# Nanobody mutations against an AraC/XylS-type helix-turn-helix protein

The target is an HTH araC/xylS-type domain-containing protein from a Verrucomicrobiota bacterium, and the sequence used may represent a single domain of it. The site addressed by the binder, a nanobody (VHH), was mostly helical, with some contribution from loops.

Target sequence: MFKKATGISFIDYLSRARVEKSQTLLLNPNSRISEAAFASGFHSMTNFNRAFRRIVGRSPTQFRELLPKLRRSGRNGQ

Starting nanobody: QVQLVESGGGLVQAGGSLRLSCAASGYTSSIYLMGWFRQAPGKEREGVAAMILRTDFPLYADSVKGRFTISRDKGKNTVYLQMDSLKPEDTATYYCAALLNSDIFTDDFHWGQGTQVTVSS

The two are predicted to dock like this:
């Protein structure tokens, strides 16, 4: 019997911390997704995209596409 | 189907506080995001705050940052909106909203019935 799987492996813990940071960086509409991935500590877009989808439940692109709907531009023409 | 029930609205003076609650029931394991929108008479419905449930990641409209806080109970499908430093401009009907995982390409929200928040000067 292997040890119980309730603990997070070192690699999974690191991936979660990096994805959490990337969500914050992706709030900036002027940032590129690749720049957010690298600034978060990923060295591969393949690994970033896979980890982001697994942890967040949407791709980085899909996450970004949701933000305008939640922010609704309510410019008061002043 | 998911059902959303809001509570906690009311009348409050400017500078006051209110706490909204939204309880989800039904097929809740499919909920990706829960949050709050508001609509004042004659205005478009606008997003206020939302939370991605898988990561507890909060999102806020610029107009409420620093004044409103979204939170959730662990292990429950209930989200809260703590509204502090309320202004007359915050007067609106507040709707709980949920986005399901299955709605990923349509972004079709499921809506609660709404609760009125009125902020008097």

Residues are numbered sequentially along each chain, not by an antibody scheme. On the target, the site took in a helical stretch from E20 to L27, a helix end and loop from R54 to R58, and a later helix from F63 to L70 with the loop beyond it. All structures and binding outcomes here came from computational prediction, and none was measured. Each round mutated the current lead, initially the starting nanobody, and was judged against it.

## 1. D108→N

The first mutation replaced the binder's D108, a CDR3 residue with no persistent target contact, with its neutral amide counterpart. Predicted binding was weaker, and the starting design remained the current lead. The variant could not be placed on the target with confidence. Interface contacts did not explain the loss, although the aspartate may have helped to shape CDR3.

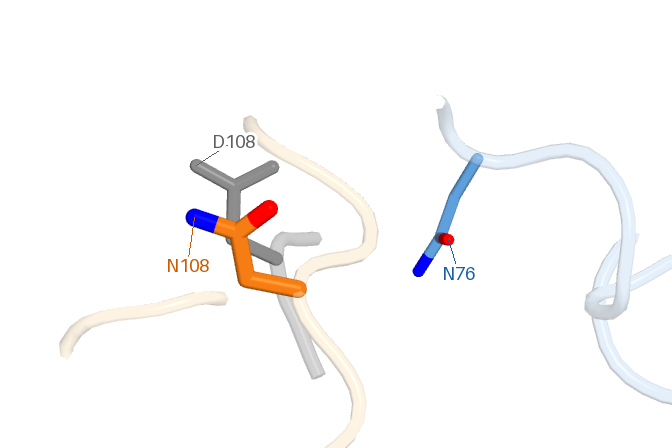
D108→N is shown with target N76, with the old side chain in gray, the new one in orange and the target in blue, as in all close-ups. The close-ups each come from a single predicted structure, whose polar contacts are dashed; the description keeps to bonds found in a majority of the models.

## 2. I104→E

The binder's I104, in CDR3, lay against target R58 and hydrogen-bonded to it through the backbone. With glutamate in its place, predicted affinity was higher, and the variant became the current lead.

E104 formed a salt bridge with target R53, hydrogen-bonded to Q62 and rested against R58 and Q62. Elsewhere, binder L99 came into contact with target R58, and binder F37 with target S73. An acidic side chain probably suited this polar, arginine-rich surface better than a purely hydrocarbon one.

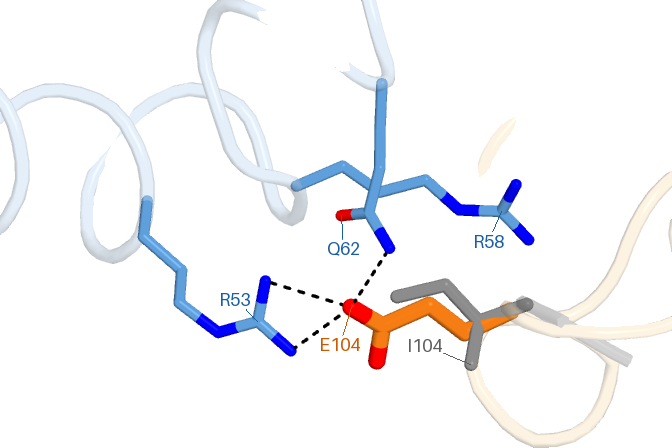
I104→E is shown with target R53, R58 and Q62.

## 3. F57→A

In CDR2, the ring of binder F57 sat against target Q23, T24, L27 and F63. The alanine variant was a much poorer predicted binder and was dropped. It had no reliable modelled pose. Cutting the side chain back to a methyl group presumably removed a broad nonpolar surface that bridged two target helices.

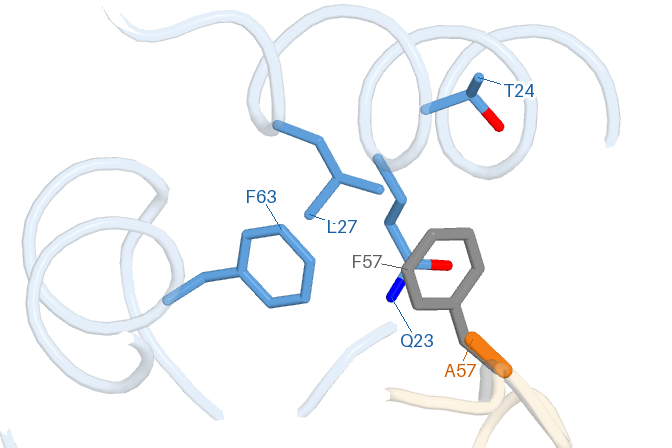
F57→A is shown with target Q23, T24, L27 and F63, with the variant laid onto the earlier design's pose.

## 4. Y32→W and E104→D

This round paired a CDR1 mutation with a CDR3 mutation. Binder Y32 had contacted target V56 and R58, while E104 had engaged R53, R58 and Q62. The double mutant was expected to be a stronger binder, and both mutations were carried forward.

W32 hydrogen-bonded to the backbone of target V56 and lay against R58 and L66. The shorter D104 gave up the salt bridge and the Q62 hydrogen bond and only grazed R58, and binder R54 lost its contact with target V56. The larger indole was a plausible source of the gain, but this round alone could not separate the two mutations.

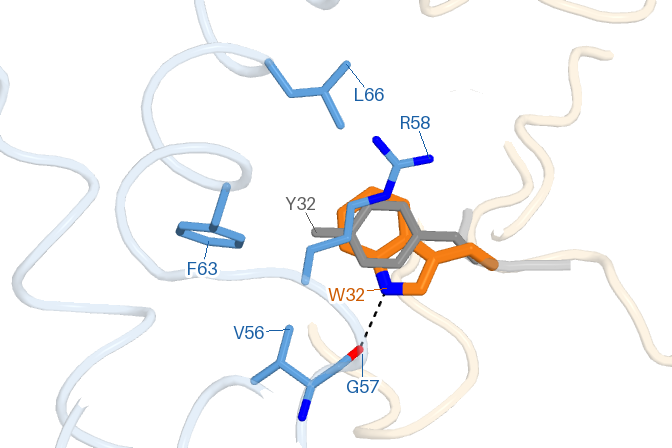
Y32→W is shown with target V56, G57, R58, F63 and L66.

## 5. W32→D and N101→Q

Binder W32, which bonded to the target V56 backbone and covered R58 and L66, was changed to aspartate. At the same time N101, which brushed target R58 from CDR3, was lengthened to glutamine. Predicted affinity fell sharply, and the current lead was kept.

No confident arrangement of the complex emerged. Exchanging a large aromatic ring for a small charged group beside a leucine seemed the likelier cause, although a contribution from Q101 could not be excluded.

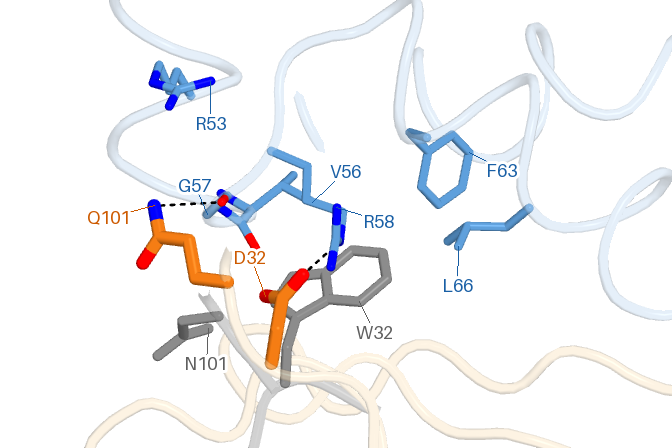
W32→D and N101→Q are shown with target R53, V56, G57, R58, F63 and L66.

## 6. L99→A

The binder's L99, near the start of CDR3, touched target R58 and L66. Shortening it to alanine made predicted binding much weaker, so leucine was retained.

A99 had no lasting contact with the target. Binder L33 gained a contact with target L66, but binder R54 lost its hydrogen bond to the backbone of target I55. The position probably needed a sizeable hydrophobic side chain, either to fill space at the interface or to support the neighbouring loops.

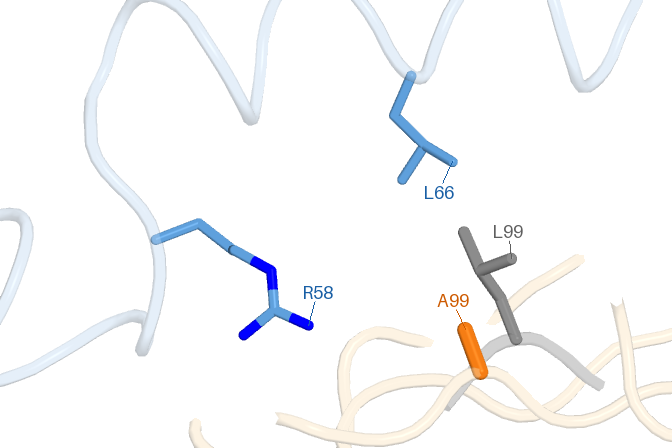
L99→A is shown with target R58 and L66.

## 7. A50→L

In the current lead, binder A50 of CDR2 made no steady contact with the target. Leucine at this position gave a better predicted binder, which took over as the current lead.

L50 reached target L66 and L70, and the surrounding contacts shifted. Binder L33 met target L66, binder F37 met K69, and binder G47 formed a backbone-to-backbone hydrogen bond with K69. Binder L59 lost its contact with target L67, binder L99 eased away from L66, and binder R54 lost its bond to the I55 backbone. The added bulk likely filled a gap against the target's leucine-rich helix face, outweighing these losses.

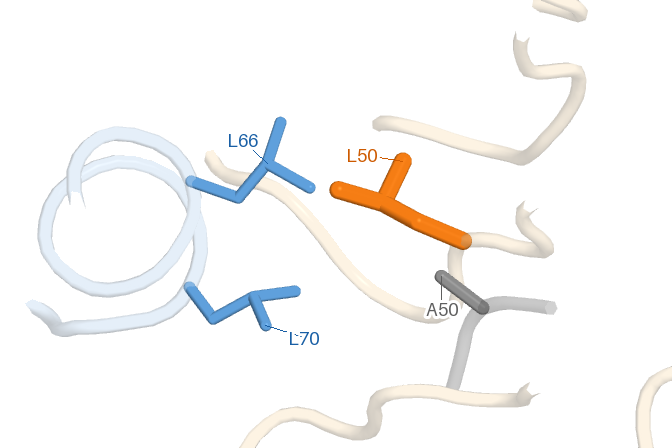
A50→L is shown with target L66 and L70.

## 8. N101→D

Binder N101, in only marginal contact with target R58, was replaced by aspartate. Predicted affinity was essentially unchanged, and the mutation was not adopted. D101 remained just as peripheral to R58. A negative charge near an arginine apparently added little when the two did not form a salt bridge.

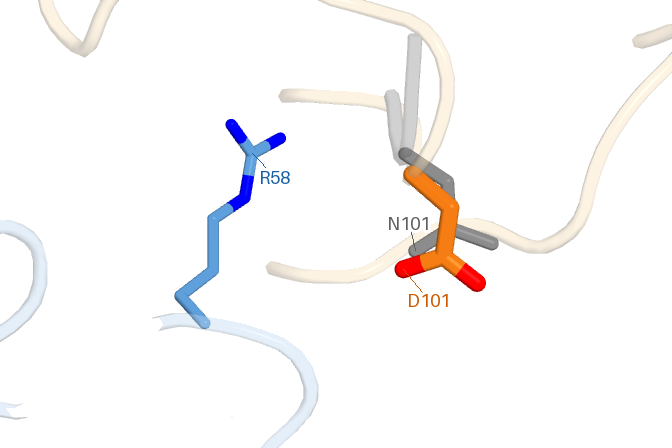
N101→D is shown with target R58.

## 9. F105→R and T106→R

Two adjacent CDR3 residues of the binder became arginines. F105 had rested on target E65, and T106 had lightly touched E65 and K69. Predicted binding stayed about the same, leaving the current lead in place.

R105 made no persistent contact, whereas R106 lay against target E65 and formed a salt bridge with it. An exposed ion pair may have been worth little in competition with water, or its benefit may have been offset by the other mutation.

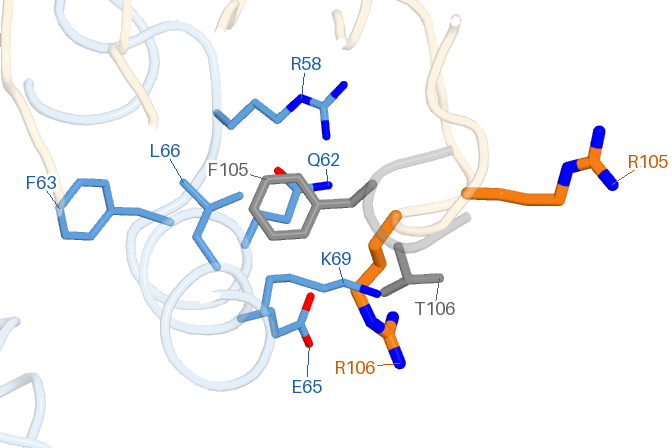
F105→R and T106→R are shown with target R58, Q62, F63, E65, L66 and K69.

## 10. F57→T and F105→Q

Two binder phenylalanines were exchanged for polar residues: F57, which contacted target Q23, T24, L27 and F63, and F105, which contacted E65. The resulting design was expected to be a far weaker binder and was set aside.

T57 touched and hydrogen-bonded to target Q23 but no longer reached T24, L27 or F63, and Q105 held no steady contact. Given the alanine result in round 3, loss of the ring at position 57 was the more probable cause. The new hydrogen bond evidently did not compensate.

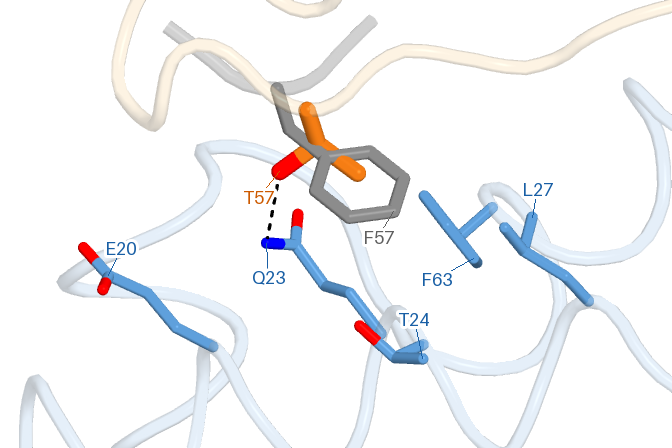
F57→T is shown with target E20, Q23, T24, L27 and F63.

## 11. L99→M

By this stage binder L99 only skimmed target R58 and L66. Substituting methionine left predicted affinity at a similar level, and the current lead was unchanged.

M99 settled against target R58, while binder D103 lost its backbone hydrogen bond to that residue. Unlike alanine, methionine preserved the hydrophobic volume of leucine, which suggested that bulk mattered more here than exact shape.

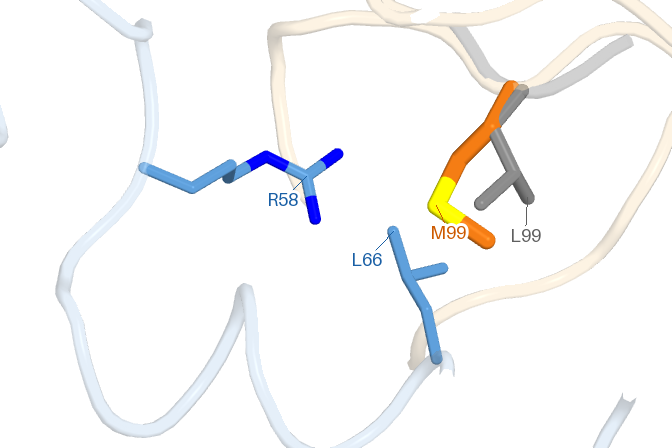
L99→M is shown with target R58 and L66.

## 12. W32→Y

This mutation restored the original tyrosine in place of binder W32, which hydrogen-bonded to the target V56 backbone and contacted V56, R58 and L66. Predicted affinity was lower, so tryptophan stayed.

Y32 still touched V56 and R58 but lacked both the hydrogen bond and the L66 contact. Binder L99 gained contact with target R58, but binder I52, L59 and D103 lost interactions with target V56, L66 and R58, respectively. This single mutation isolated a benefit of tryptophan, probably arising from its wider ring and well-placed NH donor.

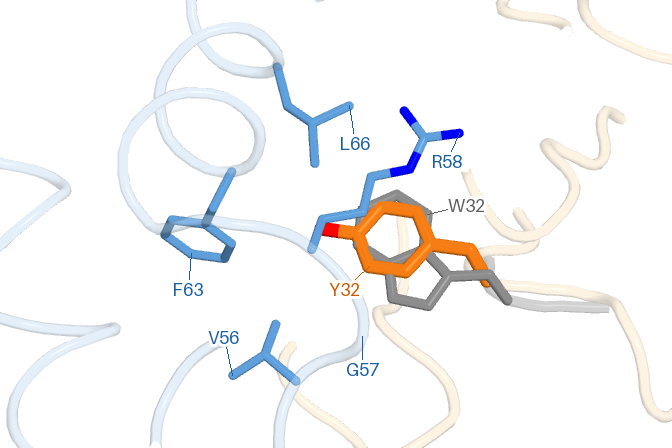
W32→Y is shown with target V56, G57, R58, F63 and L66.

## 13. L99→M and F109→G

Methionine at binder position 99 was combined with glycine at position 109, also in CDR3. L99 had made slight contact with target R58 and L66, and F109 with K69. The pair produced a poorer predicted binder and was not kept.

Neither new residue maintained a target contact, though binder N101 gained a backbone hydrogen bond to target R58. Since L99→M alone had been neutral, the loss pointed to F109→G or to the combination. Glycine may have loosened CDR3, as the faint K69 contact hardly accounted for the result.

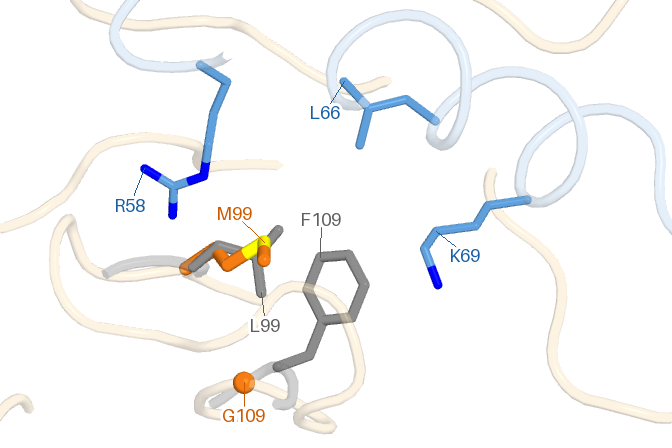
L99→M and F109→G are shown with target R58, L66 and K69.

## 14. L59→V

Binder L59, in CDR2, nestled against target L27, L66 and L70. With valine, predicted binding was weaker, and leucine was retained. V59 still touched L27 and L70 but no longer reached L66. The shorter side chain probably filled this leucine cluster less completely, despite being hydrophobic.

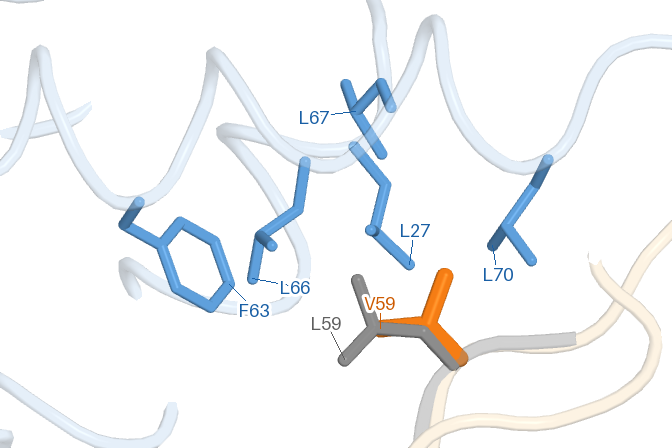
L59→V is shown with target L27, F63, L66, L67 and L70.

## 15. F57→V

Valine was placed at binder position 57, where phenylalanine spanned target Q23, T24, L27 and F63. Predicted affinity was far lower, and the current lead stood.

V57 contacted only Q23. Together with the alanine and threonine variants, this suggested that a small side chain, whether polar or nonpolar, could not stand in for the ring's reach toward L27 and F63.

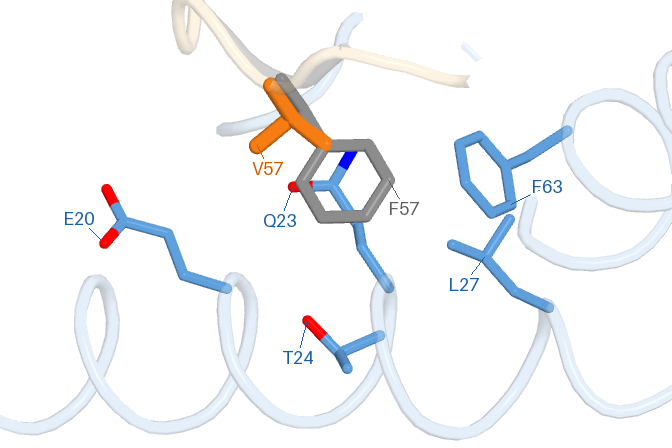
F57→V is shown with target E20, Q23, T24, L27 and F63.

## 16. F105→S

Binder F105, which leaned on target E65, was reduced to serine. The variant was a comparable predicted binder and did not displace the current lead.

S105 had no stable target contact, and binder N101 picked up a backbone hydrogen bond to target R58. The ring's contact with E65 thus appeared dispensable, which supported attributing the loss in round 10 mainly to F57→T.

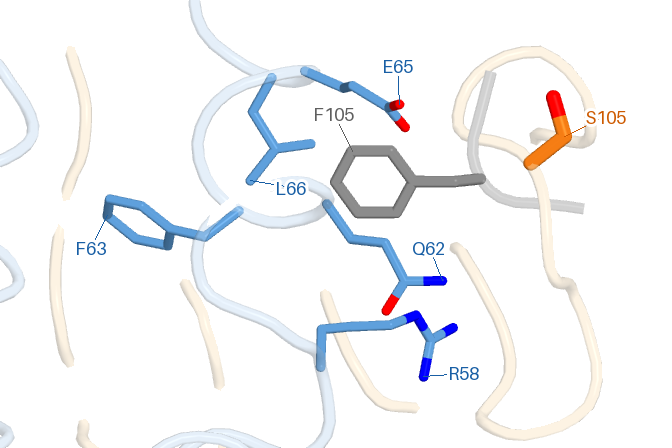
F105→S is shown with target R58, Q62, F63, E65 and L66.

## Final design and the preferences of this target

The best design overall came from round 7 and differed from the start by Y32→W, A50→L and I104→D, the last reached by way of glutamate. Its predicted binding was much stronger than that of the starting nanobody, and its interface was modelled with confidence.

Final nanobody: QVQLVESGGGLVQAGGSLRLSCAASGYTSSIWLMGWFRQAPGKEREGVALMILRTDFPLYADSVKGRFTISRDKGKNTVYLQMDSLKPEDTATYYCAALLNSDDFTDDFHWGQGTQVTVSS

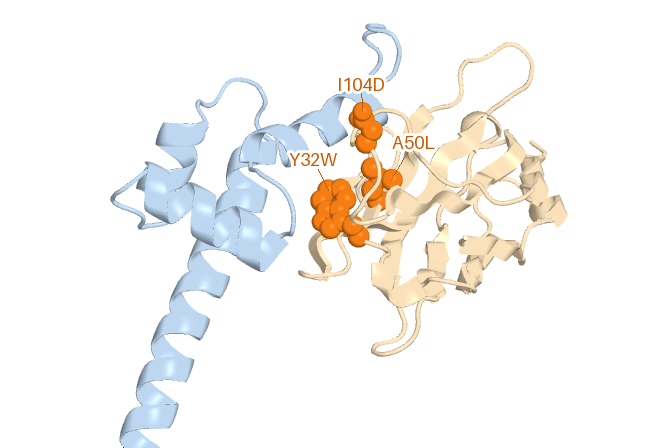
The whole final complex is shown with the target in pale blue, the binder in pale orange and the side chains that differ from the start as orange spheres.

The predictions favored thorough coverage of the nonpolar surface formed by target L27, V56, F63, L66 and L70. On the binder, this meant phenylalanine at 57 against target L27 and F63, leucines at 50 and 59 against L66 and L70, and tryptophan at 32, which combined packing with a hydrogen bond to the target V56 backbone. Binder position 99 needed hydrophobic bulk, supplied by either leucine or methionine. Binder I52, R54 and T55 also contacted the region around target V56 but were never varied.

At the polar edge, the predictions preferred glutamate to isoleucine at binder position 104, near target R53 and R58. Aspartate was carried forward there without being tested alone. Binder positions 101, 105 and 106 tolerated change, but added charges brought no predicted gain. The changes to avoid, according to the predictions, were smaller side chains at binder positions 32, 57, 59 and 99, along with D108→N and probably F109→G, which altered CDR3 residues that had little or no target contact.